# Designing an antibody Fv against a Rhodobacterales oxidoreductase

The target is an oxidoreductase from Rhodobacterales, possibly a single domain of it: MSLLIVDTLPEALAPDTALAAIDLGAPELRIAFPAFSDGRGFSLASILRRAGYAGRLIASGDLIPDQYRMALRAGFDAVEVSADKAARCNWEGWLARNPLPAQSYQSRLRATA

The starting heavy (HC) and light (LC) chains, each numbered sequentially, are: VH: EVKLHQSGAELVNPGASVKISCKAPGYIFRGFLMEWVKQRPGHGLEWIGEINTYNGVTNYNEKFKDKATFTADTSSNTAYMQLSSLTSDDSAVYYCAKQSRGYWGQGTTVTVSS VL: DIELTQSPSSMYASLGERVTITCKASQDVIGLLNWFQQKPGKSPKTLIYHASNLQDGVPSRFSGSGSGQDYSLIISSLEFEDMGIYYCLQHVSDHITFGGGTKLELK

Predicted structure:
């Protein structure tokens, strides 16, 4: 899972968007996080993965570093935050202290089989 | 025409372990959840848990968390379920499944001798 | 957990009859509901995935409908090979649950 830092957040699906309204053929989808306390985006991501969405899934908005692992568990491929949010929350400093486990898991799967 | 191919029947002693495999074509194996299901006469269908083949995250039914262990091997497109400390209650048919498209394995019968 | 209640639990039907089996969920499952058939000694065979999508290789006499908490499996004209037990399952939650089954027998 990767961190994306942007000057302006792109358009994203509202976290209460109905599954039926989502184009599951899209190569990538963004889910908006209007506030870090809003957990609905994690639920929508899980539903998309259960429905078989295989495209790239981006958590975009007001996310804090403590939510990085939660985003991984929900099925996101990336977290996207504004440059201002990344600086205020020290996102890059947090990731340097907490290396990504996703590649290690893939390596463990290949090694143990 | 089975999309998920499971390993063969097992006859095992109490207290032993068994490892069931579930193989699929790569385009089926990757990108979504693999489910595991237990079926016994008179007990219906019981969901054991699941593994996400993208990121390896597992999710177990609390009833089975000390019984079942899931792994996956992306290089061989094979998922595994290990059942430990076998008792007669573990005698059942076990299925792998991918519910996003409704694929089921053919089943693996485990018989624990008493 | 999301409880699925199937109706009827068993039924008798004649060849050529239209058969309807229902599945009621205790919560909205947003169409993430599959129907499968199981015959004695055989593995489950999915008929309908995600409420209304006909599985590859399943005859067109099978269809699914519904939304929210209320779902139906329909056999438009019963064939002899359709005898067996029919189940619904939901996979919207992180704990998959199954209906109790509907045994369909020839009248």
């Amino acid at each position: 899972m990767s961190l994306l830092i942007v000057d302006t957040l792109p358009e994203a699906l509202a976290p209460d968007t109905a599954l039926a309204a989502i184009d599951l053929g899209a190569p990538e989808l963004r889910i908006a996080f209007p506030a870090f306390s809003d957990g609905r985006g994690f639920s929508l991501a899980s539903i998309l993965r259960r429905a078989g969405y295989a495209g790239r899934l981006i958590a975009s908005g007001d996310l804090i570093p403590d939510q990085y692992r939660m985003a991984l568990r929900a099925g996101f491929d990336a977290v996207e935050v504004s440059a201002d949010k990344a600086a205020r929350c020290n996102w890059e400093g947090w990731l340097a202290r907490n290396p990504l486990p996703a590649q290690s898991y893939q390596s463990r799967l290949r090694a143990t089989a | 025409e089975v999309k998920l191919h499971q390993s063969g029947a097992e006859l095992v002693n109490p207290g032993a372990s068994v490892k069931i495999s579930c193989k699929a074509p790569g385009y089926i194996f990757r990108g979504f959840l693999m489910e595991w299901v237990k079926q016994r006469p008179g007990h219906g269908l019981e969901w054991i848990g699941e593994i996400n083949t993208y990121n390896g995250v597992t999710n177990y039914n609390e009833k089975f968390k000390d019984k079942a262990t899931f792994t996956a091997d992306t290089s061989s497109n094979t998922a595994y379920m290990q059942l430990s400390s076998l008792t007669s209650d573990d005698s059942a048919v076990y299925y792998c499944a991918k519910q996003s498209r409704g694929y089921w394995g053919q089943g693996t019968t485990v018989t624990v001798s008493s | 957990d999301i409880e699925l209640t199937q109706s009827p639990s068993s039924m008798y039907a004649s060849l050529g009859e239209r058969v309807t089996i229902t599945c009621k969920a205790s919560q909205d499952v947003i169409g993430l509901l599959n129907w499968f058939q199981q015959k004695p000694g055989k593995s489950p065979k999915t008929l309908i995935y995600h409420a209304s999508n006909l599985q590859d290789g399943v005859p067109s006499r099978f269809s699914g409908s519904g939304s929210g908490q209320d779902y139906s499996l329909i056999i438009s004209s019963l064939e002899f090979e359709d005898m067996g037990i029919y189940y619904c399952l939901q996979h919207v939650s992180d704990h998959i649950t199954f209906g109790g089954g509907t045994k369909l027998e020839l009248k």

Nothing here is measured experimentally; all structures and binding effects are computational predictions.

## CDR-H1 and the light-chain loops

HC Leu33 packs against the target's helical Arg50, while LC Val92 grazes that arginine and the target's Ile47. How does predicted binding shift with HC L33K and LC V92Y? It shifts sharply downward, leaving no reliable pose. Lysine may be repelled by the arginine, or tyrosine may be too bulky.

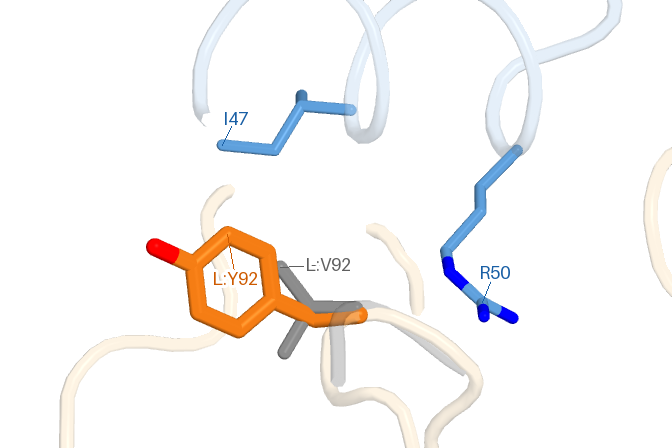
LC V92Y overlaid on the parent pose near target Ile47 and Arg50, with the old side chain gray, the new one orange and target residues blue. Only one of the repeated predictions is pictured each time, with dashes for its possible hydrogen bonds; the text follows the consensus of the predictions, so the two can differ.

HC Ile51 makes no lasting contact, and LC Ile30 rests on the target's Leu19 and Ile47. Do HC I51F and LC I30H compromise recognition? Yes, severely, the prediction says. The pose moves, and although LC Leu32 reaches target Arg50, LC His30 keeps only Ile47 and HC Phe51 stays unengaged. A polar ring probably suits this hydrophobic patch poorly.

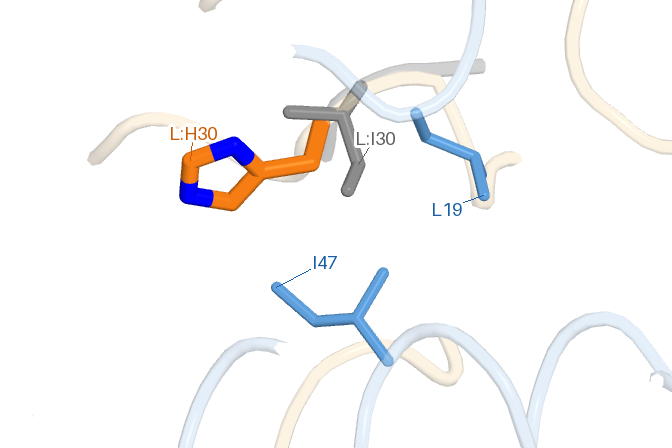
LC I30H with target Leu19 and Ile47.

HC Phe32 has no steady partner, and LC His91 only brushes target Arg50. How would binding shift with HC F32R and LC H91L? It is predicted to strengthen, and this mutant becomes the parent sequence. In a shifted pose, HC Arg32 packs on the target's Arg49 and Ala54, hydrogen-bonds to the backbone of Ala54 and Gly55, and forms a salt bridge with Asp77. These gains plausibly outweigh the like charge of Arg49. The LC Leu91 backbone also bonds to target Arg50, and HC Leu33 reaches target Arg49, so credit cannot go to one substitution.

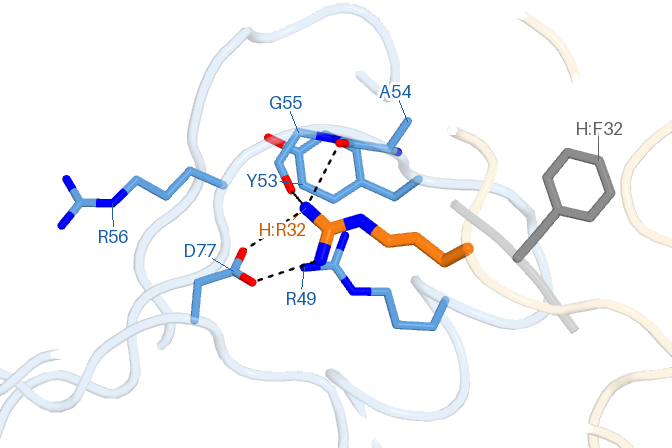
HC F32R with target Arg49, Ala54, Gly55 and Asp77.

## CDR-L3 and its neighbors

HC Ser100, in CDR-H3, sits against target Ala51, and LC Asp94 lightly touches target Arg50. Should a mutant with HC S100H and LC D94G bind worse than the parent sequence? Yes, far worse by prediction, with no dependable pose. Histidine may crowd the target helix, while glycine may loosen CDR-L3.

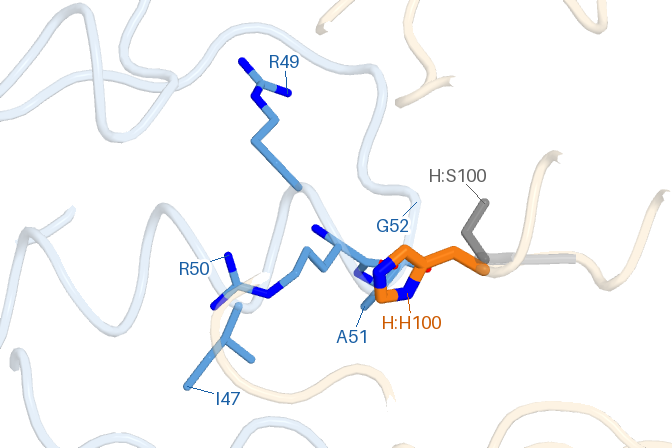
HC S100H overlaid on the parent pose near target Arg50, Ala51 and Gly52.

LC Leu32, in CDR-L1, packs on the target's Leu19 and Ala51. Which way does computed binding move with LC L32Y plus LC D94T, again replacing the aspartate beside target Arg50? Steeply downward, and no convincing complex emerges. Tyrosine may overfill the leucine's space, though threonine could share the blame.

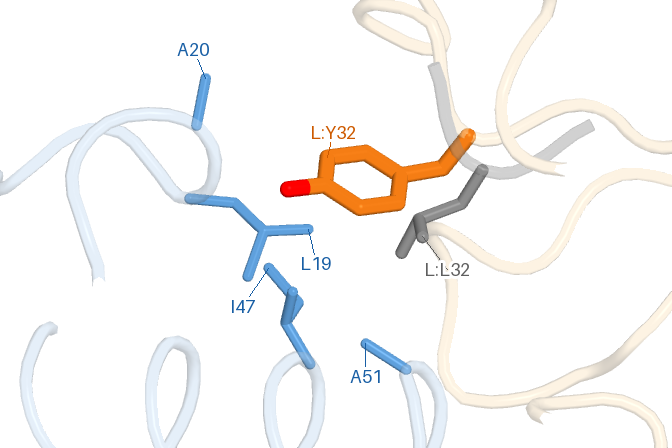
LC L32Y overlaid on the parent pose near target Leu19, Ile47 and Ala51.

HC Tyr54 has no regular contact, and LC Asp94 still just skims target Arg50. Is recognition compromised by HC Y54K and LC D94Q? No, it is predicted to improve, and both substitutions join the parent sequence. The LC Gln94 backbone hydrogen-bonds to Arg50, and LC Leu91 and Ile96 now pack on that arginine. HC Lys54 finds no steady partner, HC Asn55 loses its bond to the target's Leu72 backbone, and LC Val92 slips off target Ile47. A closer fit around Arg50 may explain the gain, despite the lost negative charge.

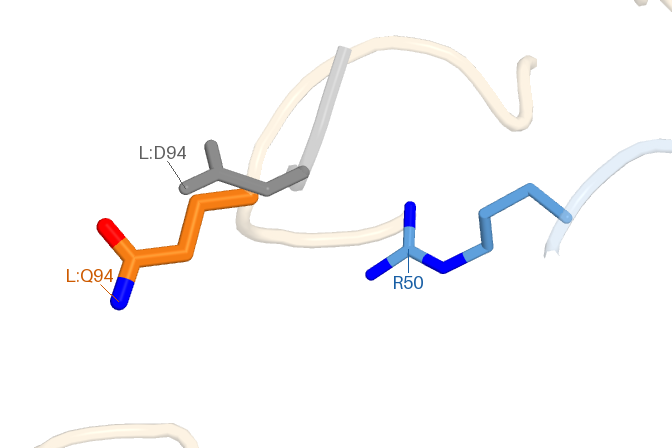
LC D94Q with target Arg50.

The HC Thr58 backbone bonds to target Arg73, while LC Leu91 both packs on and bonds to target Arg50. What would HC T58R and LC L91V do to binding? It would likely weaken greatly. Both new residues barely reach those partners, and LC Ile96 leaves Arg50. LC Gln94 gains packing there, and HC Asn55 and Asn59 bond to target Leu72 and Arg73 respectively, evidently without compensating. Valine may be too short, and the added arginine may repel Arg73.

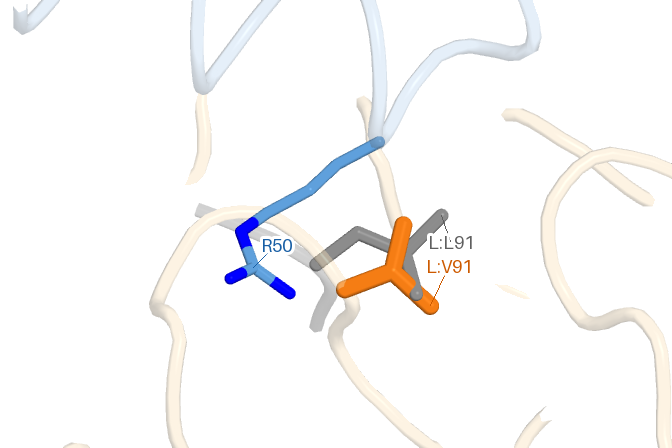
LC L91V with target Arg50.

## Along the target helix at Arg50 and Ala51

HC Glu50 forms a salt bridge with target Arg50, and HC Ser100 now grazes the target's Arg50, Ala51 and Gly52. Should HC E50D with HC S100W bind worse than the parent sequence? Yes, it is expected to be much worse, and no trustworthy pose appears. Aspartate keeps the charge but may lack the reach, and tryptophan may not fit.

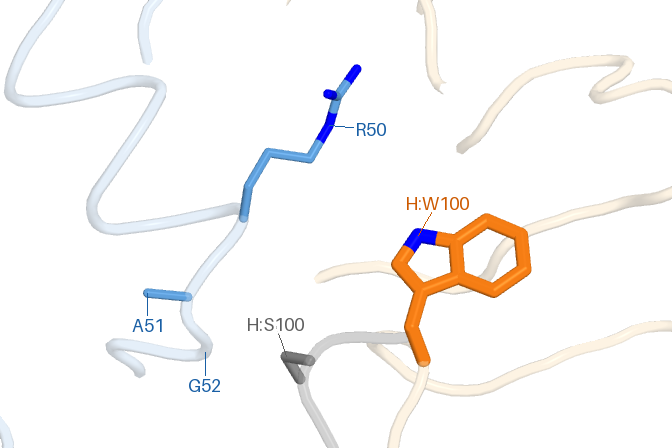
HC S100W overlaid on the parent pose near target Arg50, Ala51 and Gly52.

LC Leu32 covers target Leu19 and Ala51, and LC Val92 brushes target Arg50. Does binding shift with LC L32V and LC V92P? Modelled binding drops heavily, without a settled pose. Valine could leave a hydrophobic gap, while proline could distort the stretch of CDR-L3 whose backbone holds Arg50.

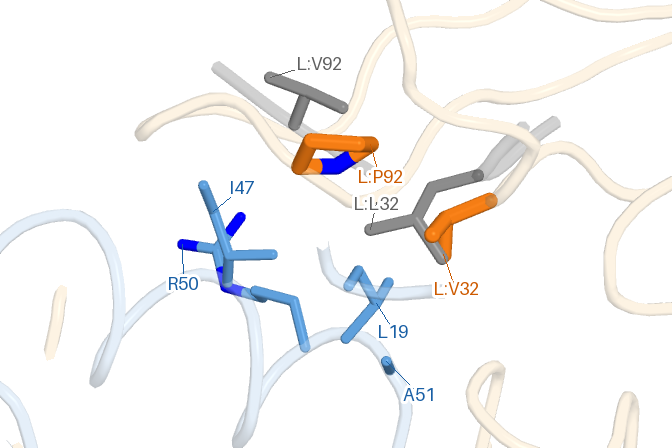
LC L32V and LC V92P with target Leu19, Ile47, Arg50 and Ala51.

HC Arg32 links the target's Ala54, Gly55 and Asp77. Does HC R32G compromise recognition when paired with LC L32V, at the leucine on target Leu19 and Ala51? Yes, predicted recognition suffers badly, and the pose is uncertain. Glycine cannot supply the arginine's side-chain bonds, but the valine appears in the previous mutant too and may contribute.

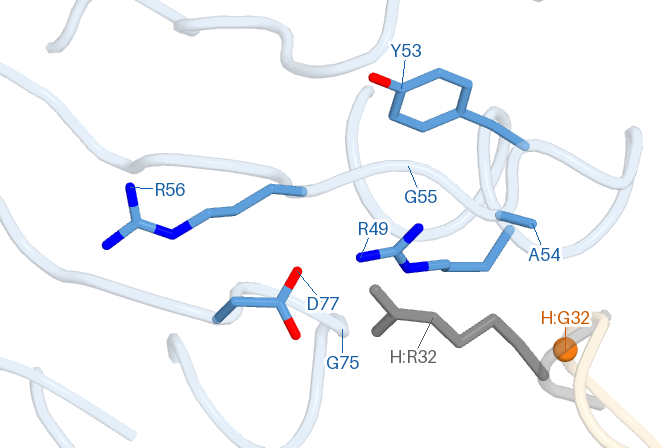
HC R32G overlaid on the parent pose near target Arg49, Ala54, Gly55 and Asp77.

HC Gly56 makes no sustained contact. How would binding respond to HC G56S with LC L32W, at that same leucine? It would probably weaken substantially. HC Ser56 stays unengaged, and LC Trp32 retains target Leu19 and Ala51. However, LC Ile30, His50 and Leu91 lose their packing on target Ile47, Ala51 and Arg50 respectively, suggesting that the large ring holds its neighbors away.

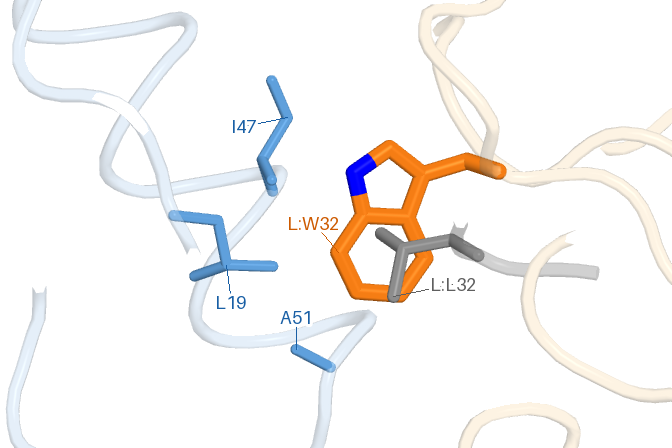
LC L32W with target Leu19, Ile47 and Ala51.

Now take the uninvolved HC Gly56 and HC Ser100, which skims target Arg50 through Gly52. Should HC G56T and HC S100Q fare worse than the parent sequence? Yes, far worse in the prediction. HC Thr56 grazes target Gln103 and HC Gln100 packs on target Arg50 and Gly52, but LC Leu91 and Ile96 lose their packing on Arg50. Glutamine may disturb that fit, or CDR-H2 may need glycine's flexibility.

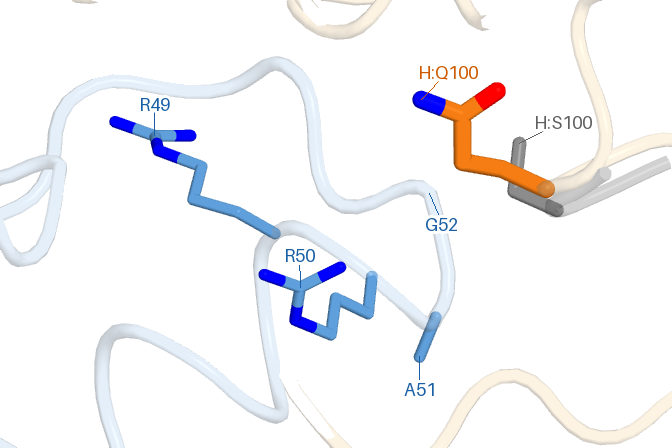
HC S100Q with target Arg49, Arg50, Ala51 and Gly52.

HC Asn59 lightly touches target Arg50 and Arg73, and LC Leu32 spans target Leu19 and Ala51. Where does predicted binding go with HC N59Q and LC L32I? It goes down. LC Ile32 keeps only Leu19, HC Gln59 merely brushes Arg73, and HC Thr58 loses its bond to Arg73. Isoleucine matches leucine in size, so branching may matter here.

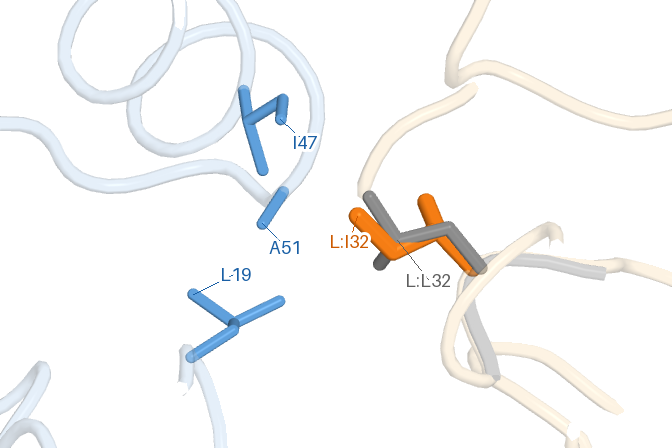
LC L32I with target Leu19, Ile47 and Ala51.

## The heavy-chain side of the interface

HC Lys54 lacks a steady partner, while HC Val57 lies on the target's helical Leu72 and Arg73. Do HC K54F and HC V57Y compromise recognition? No, predicted recognition is about the same, and the parent sequence stays. HC Phe54 is unengaged, and HC Tyr57 keeps both partners. HC Asn55 and Asn59 gain bonds to Leu72 and Arg73 respectively, while HC Thr58 loses its bond and LC Leu91 its packing on target Arg50. The trades may cancel.

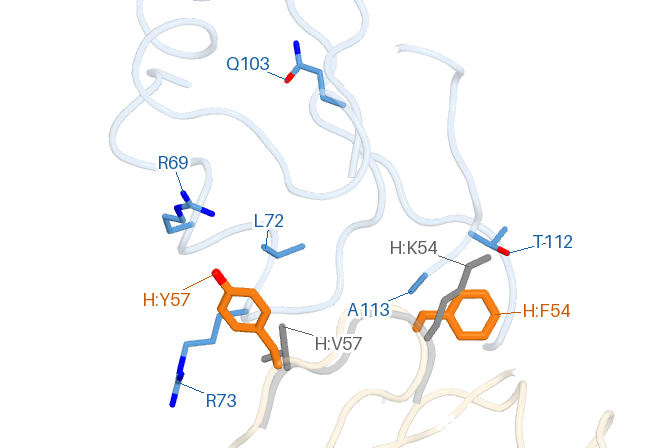
HC V57Y and HC K54F with target Arg69, Leu72, Arg73 and Gln103.

HC Arg32 bonds to target Ala54, Gly55 and Asp77, and LC Leu91 holds target Arg50. How would HC R32K and LC L91Y shift binding? It would likely weaken. HC Lys32 only grazes Ala54, suggesting that charge alone cannot replace arginine's forked hydrogen-bonding group. LC Tyr91 packs on Arg50 without the backbone bond, LC Gln94 loses its bond too, and LC Ile96 and His50 lose their packing. New bonds from HC Asn55 and Asn59 do not make up the difference.

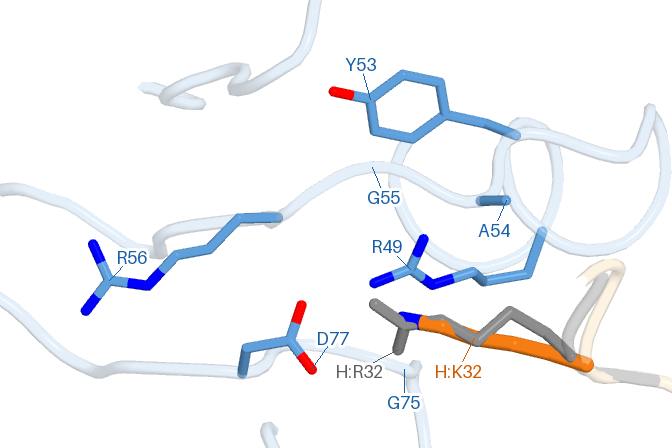
HC R32K with target Arg49, Ala54, Gly55 and Asp77.

## The interface as a whole

The best design carries HC F32R, HC Y54K, LC H91L and LC D94Q. It is predicted to bind far better than the start, with a confidently modelled interface: VH: EVKLHQSGAELVNPGASVKISCKAPGYIFRGRLMEWVKQRPGHGLEWIGEINTKNGVTNYNEKFKDKATFTADTSSNTAYMQLSSLTSDDSAVYYCAKQSRGYWGQGTTVTVSS VL: DIELTQSPSSMYASLGERVTITCKASQDVIGLLNWFQQKPGKSPKTLIYHASNLQDGVPSRFSGSGSGQDYSLIISSLEFEDMGIYYCLQLVSQHITFGGGTKLELK

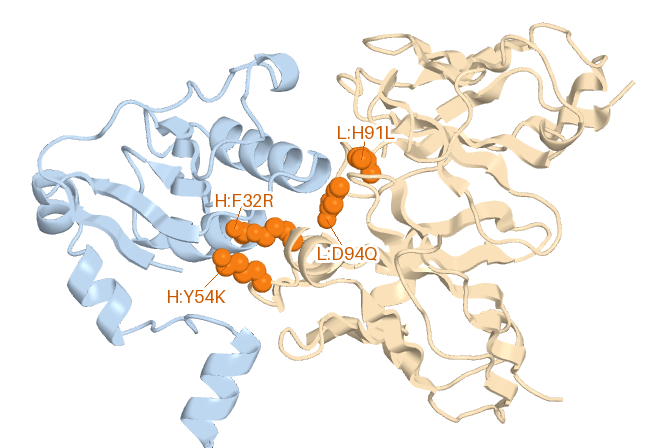
The final complex, with the target pale blue, the binder pale orange and side chains that differ from the start as orange spheres.

Because substitutions come in pairs, single-position preferences remain inferences. The predictions favor surrounding target Arg50 with a long acidic side chain at HC Glu50, aliphatic packing from HC Leu33, LC Leu91 and LC Ile96, and backbone hydrogen bonds from LC Leu91, Ser93 and Gln94. They also favor arginine at HC 32, reaching target Asp77 and the Ala54–Gly55 backbone.

The target's Leu19, Ile47 and Ala51 appear best served by LC Ile30 and Leu32, with LC His50 alongside. At target Leu72 and Arg73, HC 57 seems to accept valine or tyrosine, while HC Thr58 supplies a backbone bond.

The predictions argue against enlarging HC Ser100, replacing HC Gly56, reshaping LC Leu32 or Leu91, and putting positive charge at HC 33 or 58. Above all, they disfavor new contacts gained while the hold on target Arg50 loosens.